# Fitting a nanobody to the sheet of a ThiamineS protein

The surface this nanobody covers, on a ThiamineS protein from Desulfovibrionaceae, is made mostly of beta strands. They display aromatic, aliphatic and basic side chains, and neighboring loops and a glycine-rich tail complete the site. All structures and binding outcomes here are computer predictions, not measurements.

Target sequence: MKITLLCYATFAVKSPENSEAYPISEGETVTDVLERVGIPIDEVKIVFINGKSSKFDAVLQDGDRVGVFPAVGGG

Starting nanobody: ELQLVESGGGLVQAGGSLTVSCAASGDTSGILAMGWSRQAPGKERELVAEIFKDGGTAYADTVKGRFTISRDNAKNTLYLQMNSLKPEDTAMYYCAAWAFDDRRQREHWGQGTQVTVSG

Residues are numbered sequentially along each chain, not by an antibody scheme. Each mutant makes one edit to the working design, meaning the best sequence so far, and is compared with it.

## CDR3 and CDR1 against the strands

The first mutant changes aspartate 101 to alanine in CDR3, and predicted affinity falls. Asp101 has no steady contact with the target, so no lost interaction explains the drop. The model cannot place the mutant reliably, and the starting sequence remains the working design.

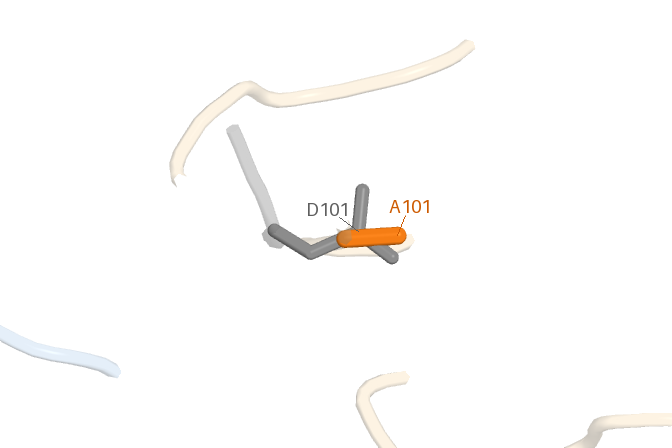
Aspartate 101 to alanine, laid onto the earlier design's pose, with the old side chain gray and the new one orange; target residues, blue in close-ups, are too distant to appear here. In every panel, a dashed line is a polar contact in that particular model; the description keeps to bonds found in a majority of the models.

With tryptophan 98 changed to valine, also in CDR3, the nanobody is predicted to bind worse. Trp98 rests against the target's Tyr8 and Phe69, whereas the mutant has no dependable bound structure. A small branched side chain probably cannot cover those rings as a broad indole does.

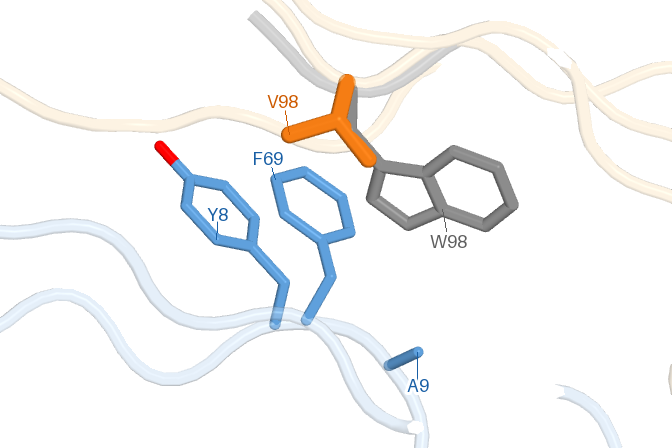
Tryptophan 98 to valine, laid onto the earlier pose, with the target's Tyr8, Ala9 and Phe69.

In CDR1, leucine 32 to aspartate is disfavored by the calculation. Leu32 nestles among the target's Tyr8, Phe48, Gly51 and Phe69. The mutant's placement is uncertain, but a carboxylate here would likely have to shed water with no positive partner to compensate.

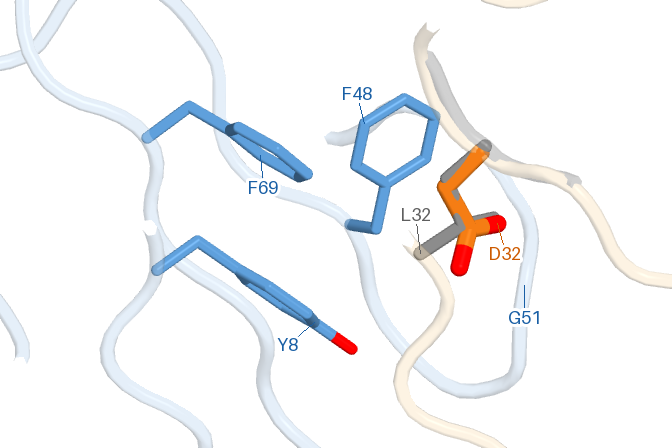
Leucine 32 to aspartate, laid onto the earlier pose, with the target's Tyr8, Phe48, Gly51 and Phe69.

Back in CDR3, phenylalanine 100 to tryptophan leaves predicted affinity about the same. Phe100 lies against the target's Leu6, Asn50, Gly51 and Arg65. The larger ring brings no evident benefit, and the model is unsure how this mutant sits, so the edit is set aside.

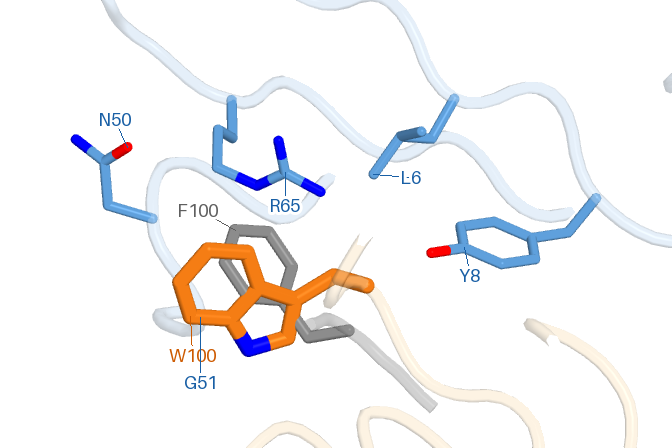
Phenylalanine 100 to tryptophan, beside the target's Leu6, Tyr8, Asn50, Gly51 and Arg65.

The next mutant changes phenylalanine 100 to aspartate, and the modelled interaction gets much stronger. Asp100 gives up the target's Asn50 and Gly51, stays against Leu6 and Arg65, and forms a salt bridge with that arginine. Either aromatic ring could offer the arginine a surface, but only aspartate answers its charge, which plausibly accounts for the gain. Asp100 enters the working design.

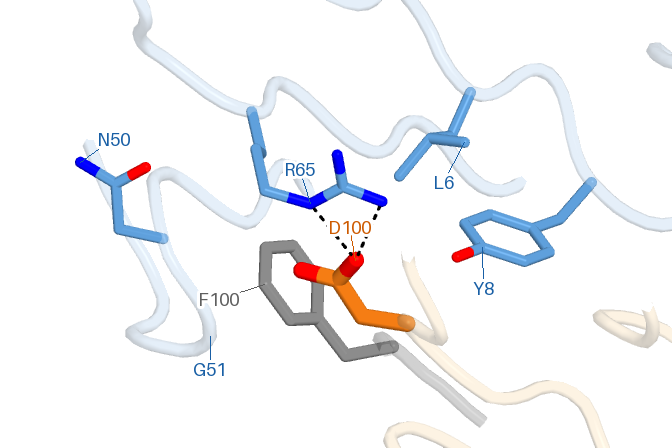
Phenylalanine 100 to aspartate, beside the target's Leu6, Tyr8, Asn50, Gly51 and Arg65.

## Around the target's Phe48 and Arg65

Changing phenylalanine 52 to asparagine in CDR2 makes predicted affinity fall sharply. Phe52 spans the target's Lys45, Ile46, Phe48 and Phe69, a largely nonpolar surface if the lysine's hydrocarbon stem is included. A short polar amide seems a poor substitute, and no convincing complex emerges. Phe52 stays.

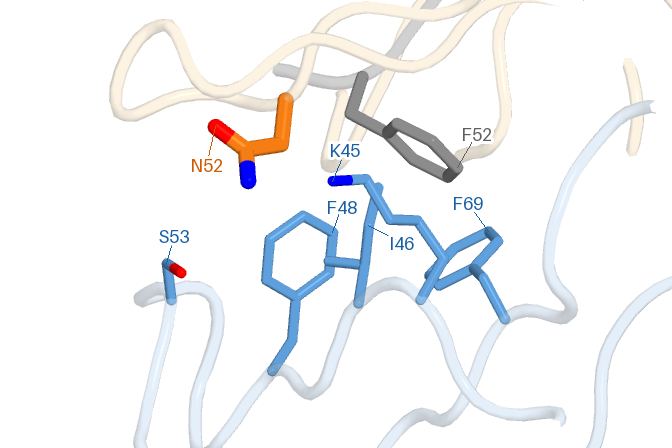
Phenylalanine 52 to asparagine, with the target's Lys45, Ile46, Phe48, Ser53 and Phe69.

Aspartate 101 to alanine comes up again, now next to Asp100, and this time predicted affinity rises. Asp101 only grazes the target's Arg65, and Ala101 only grazes Leu6 and Arg65, so the contacts explain little. Perhaps removing one of two adjacent negative charges helps the loop settle. Ala101 is carried forward, a reminder that an edit's effect can reverse when its neighbor changes.

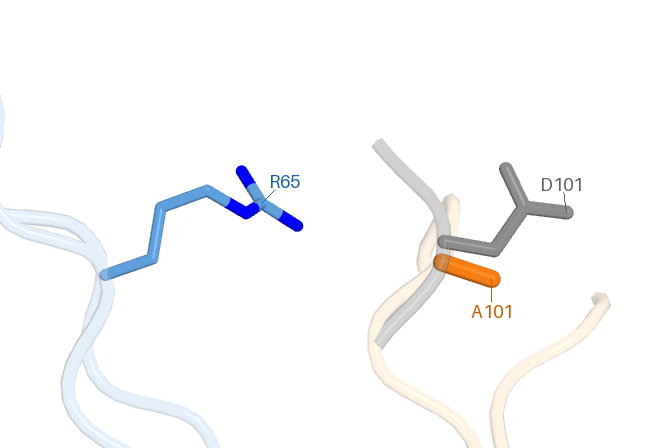
Aspartate 101 to alanine, near the target's Arg65.

## CDR2 and the target's tail

Tyrosine 59 to phenylalanine makes no real difference to predicted binding. Tyr59 just brushes the target's Val72, and Phe59 is similarly loose against Val72 and Gly73. The missing hydroxyl appears to matter little, and the working design keeps its tyrosine.

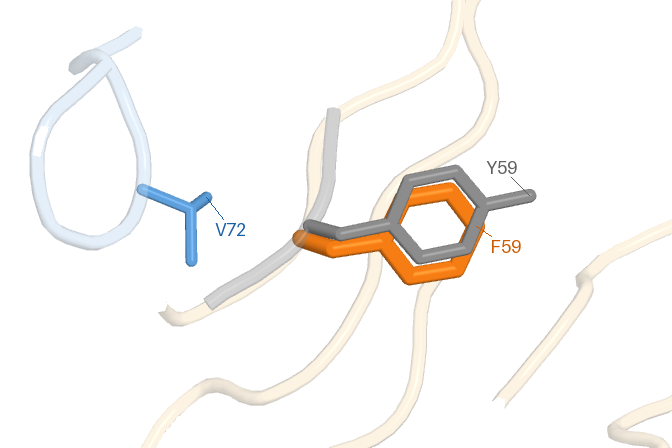
Tyrosine 59 to phenylalanine, near the target's Val72.

One position earlier, the mutant with alanine 58 changed to aspartate is predicted to bind better. In the working design, Ala58 contacts only the target's Val72. Asp58 keeps that contact, reaches Lys45 and forms a hydrogen bond with the backbone of Val72. Exposed backbone in a tail offers polar groups that a methyl cannot use, so the new bond is a likely source of the gain. Asp58 joins the working design.

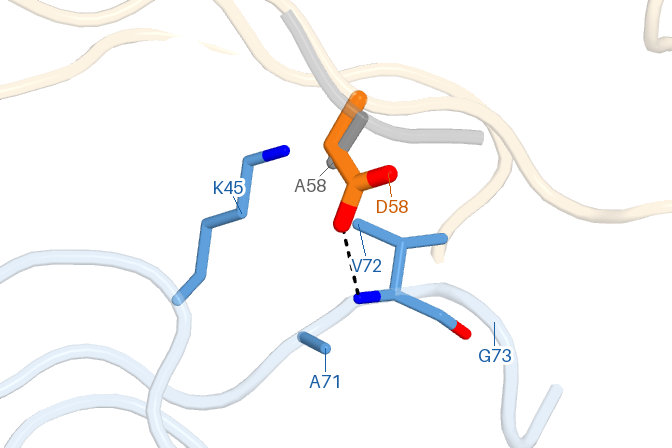
Alanine 58 to aspartate, with the target's Lys45, Ala71, Val72 and Gly73.

## CDR3 beside the target's Tyr8 and Glu20

Predicted affinity decreases on changing alanine 99 to arginine. Both residues hydrogen bond to the target's Tyr8 through their backbone, so the long side chain adds no contact. Elsewhere, the nanobody's Arg103 loses its salt bridge to the target's Glu20, which suggests that the added bulk or charge disturbs the loop.

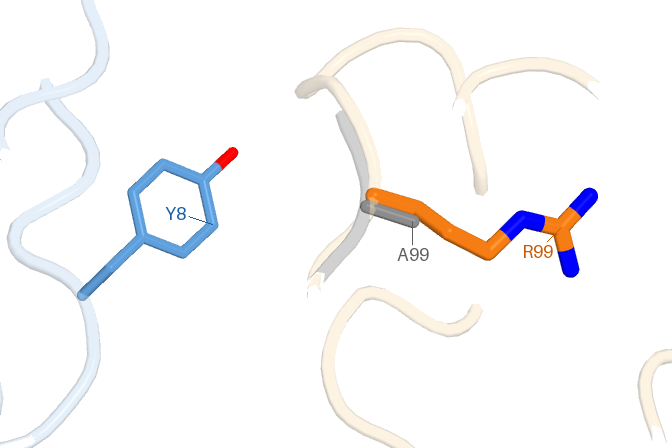
Alanine 99 to arginine, beside the target's Tyr8.

Alanine 99 to phenylalanine also makes the modelled interaction weaker. The backbone bond to the target's Tyr8 survives, and the contacts show no clear cause. Since a charged and a neutral replacement both lose ground, size may be the shared problem. Ala99 is retained.

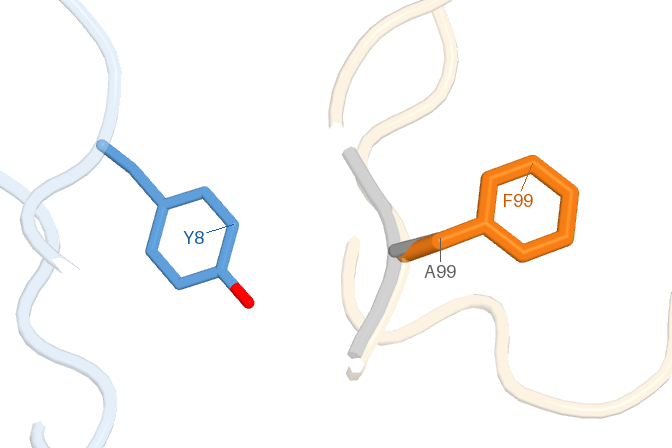
Alanine 99 to phenylalanine, beside the target's Tyr8.

Farther along CDR3, arginine 103 to lysine leaves predicted affinity essentially level. Arg103 forms a salt bridge with the target's Glu20, which Lys103 hardly reaches. The bridge therefore looks dispensable, and its loss alone may not explain the Arg99 result. The working design keeps Arg103.

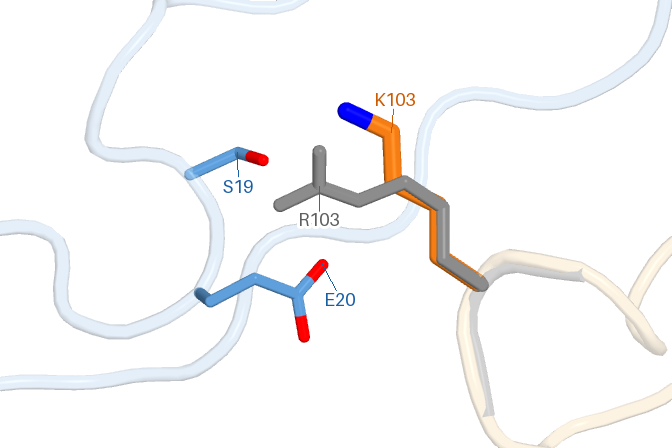
Arginine 103 to lysine, with the target's Ser19 and Glu20.

## The aromatic patch and its rim

With lysine 53 changed to isoleucine in CDR2, the nanobody is predicted to bind about as well as before. Lys53 leans on the target's Phe48 and hydrogen bonds to the backbone of Gly51, while Ile53 keeps only the Phe48 contact. Nonpolar contact may be enough here, but the edit is not adopted.

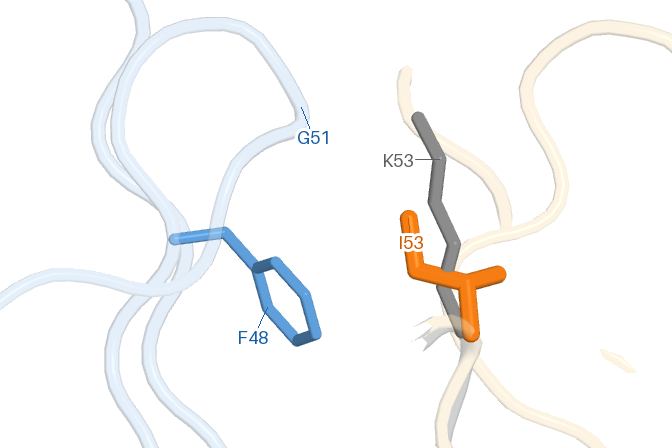
Lysine 53 to isoleucine, with the target's Phe48 and Gly51.

Tryptophan 98 to leucine in CDR3 is strongly disfavored by the calculation. Without the indole against the target's Tyr8 and Phe69, the model finds no trustworthy arrangement for the complex. Valine and leucine are both hydrophobic, so their results suggest that this position also needs a large, flat surface.

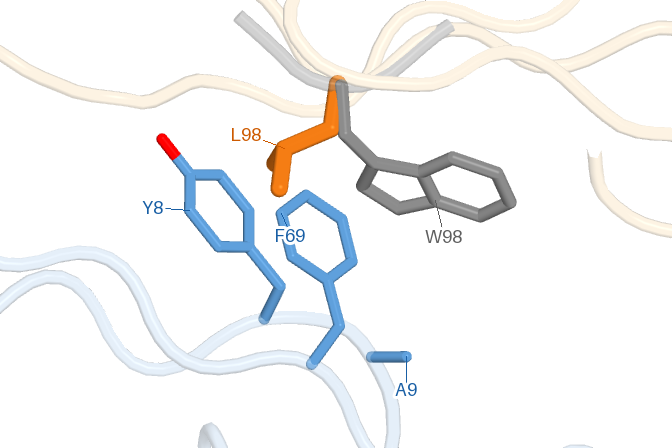
Tryptophan 98 to leucine, laid onto the earlier pose, with the target's Tyr8, Ala9 and Phe69.

After the CDR2 edit of phenylalanine 52 to isoleucine, the modelled interaction gets far weaker. Ile52 still meets the target's Lys45, Ile46 and Phe48 but no longer reaches Phe69. A new hydrogen bond between the backbones of the nanobody's Tyr59 and the target's Gly73 does not make up the difference. Together with the asparagine result, this points to a need for the ring's reach and shape.

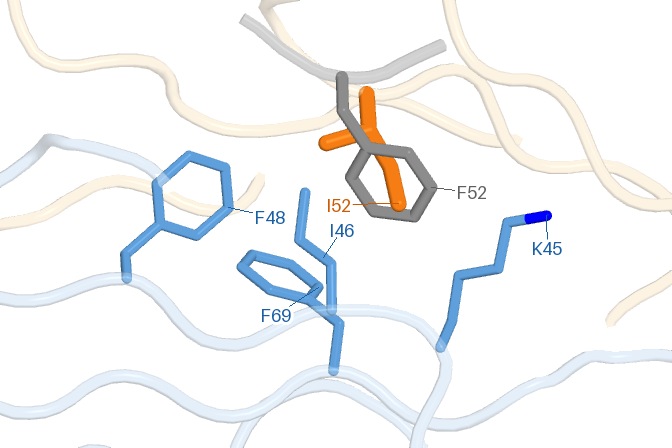
Phenylalanine 52 to isoleucine, with the target's Lys45, Ile46, Phe48 and Phe69.

Shortening leucine 32 to valine in CDR1 decreases predicted affinity. Val32 retains the target's Tyr8, Phe48 and Phe69 but loses Gly51. Leucine's extra carbon seems to fill the space better, and Leu32 stays.

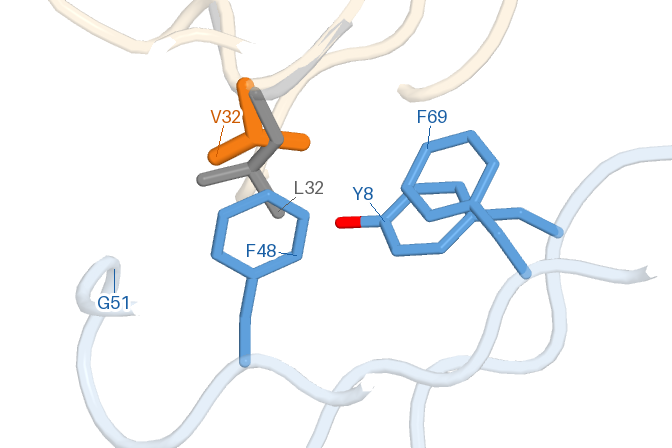
Leucine 32 to valine, with the target's Tyr8, Phe48, Gly51 and Phe69.

Aspartate 54 to methionine in CDR2 leaves the modelled interaction much as it was. Asp54 skims the target's Ile46 and Ser53, whereas Met54 settles against Ser53. The salt bridge from the nanobody's Arg103 to the target's Glu20 also disappears. These changes may be minor or may cancel, and the edit is not kept.

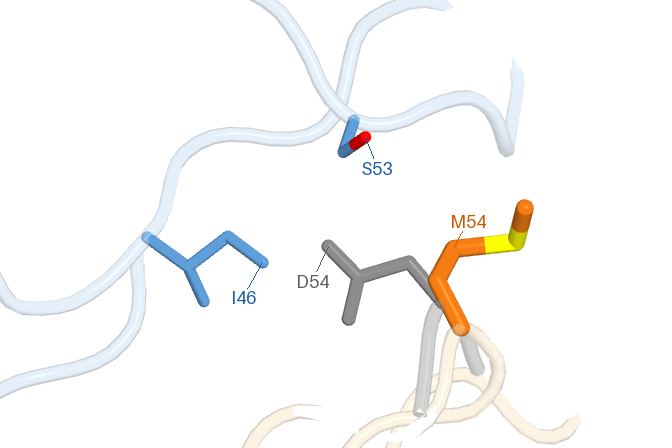
Aspartate 54 to methionine, with the target's Ile46 and Ser53.

## The whole interface

The best design of the series carries Asp58, Asp100 and Ala101. It is predicted to bind far better than the start, and its interface is modelled with confidence.

Final nanobody: ELQLVESGGGLVQAGGSLTVSCAASGDTSGILAMGWSRQAPGKERELVAEIFKDGGTDYADTVKGRFTISRDNAKNTLYLQMNSLKPEDTAMYYCAAWADADRRQREHWGQGTQVTVSG

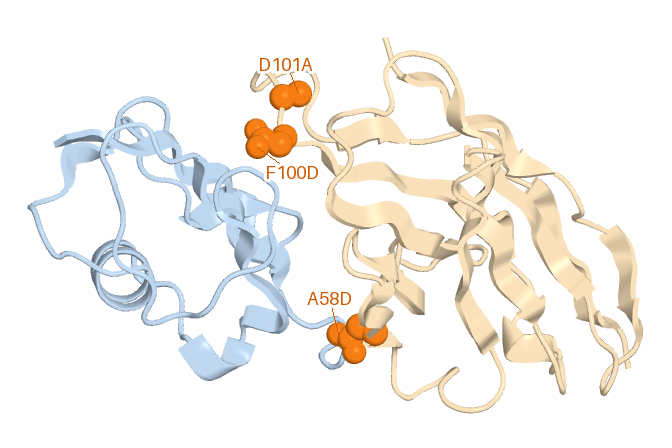
The final complex, with the target pale blue, the nanobody pale orange and the side chains that differ from the start as orange spheres.

The predictions favor a closely fitted nonpolar center over the target's Tyr8, Phe48 and Phe69. On the nanobody, that means leucine at position 32, phenylalanine at 52 and tryptophan at 98. Every smaller or more polar replacement tried at these positions is disfavored, even those that remain hydrophobic.

Around that center, the calculation favors polar side chains with specific partners: aspartate at 100 to pair with the target's Arg65, and aspartate at 58 to bond with the backbone of its Val72. Position 99 does best with a small residue, its backbone making the contact, and alanine is preferred at 101 once Asp100 is present. Positions 53, 54, 59 and 103 each tolerate the one substitution tried. On these predictions, the things to avoid are trimming the nonpolar center, putting a charge into it and adding bulk at position 99.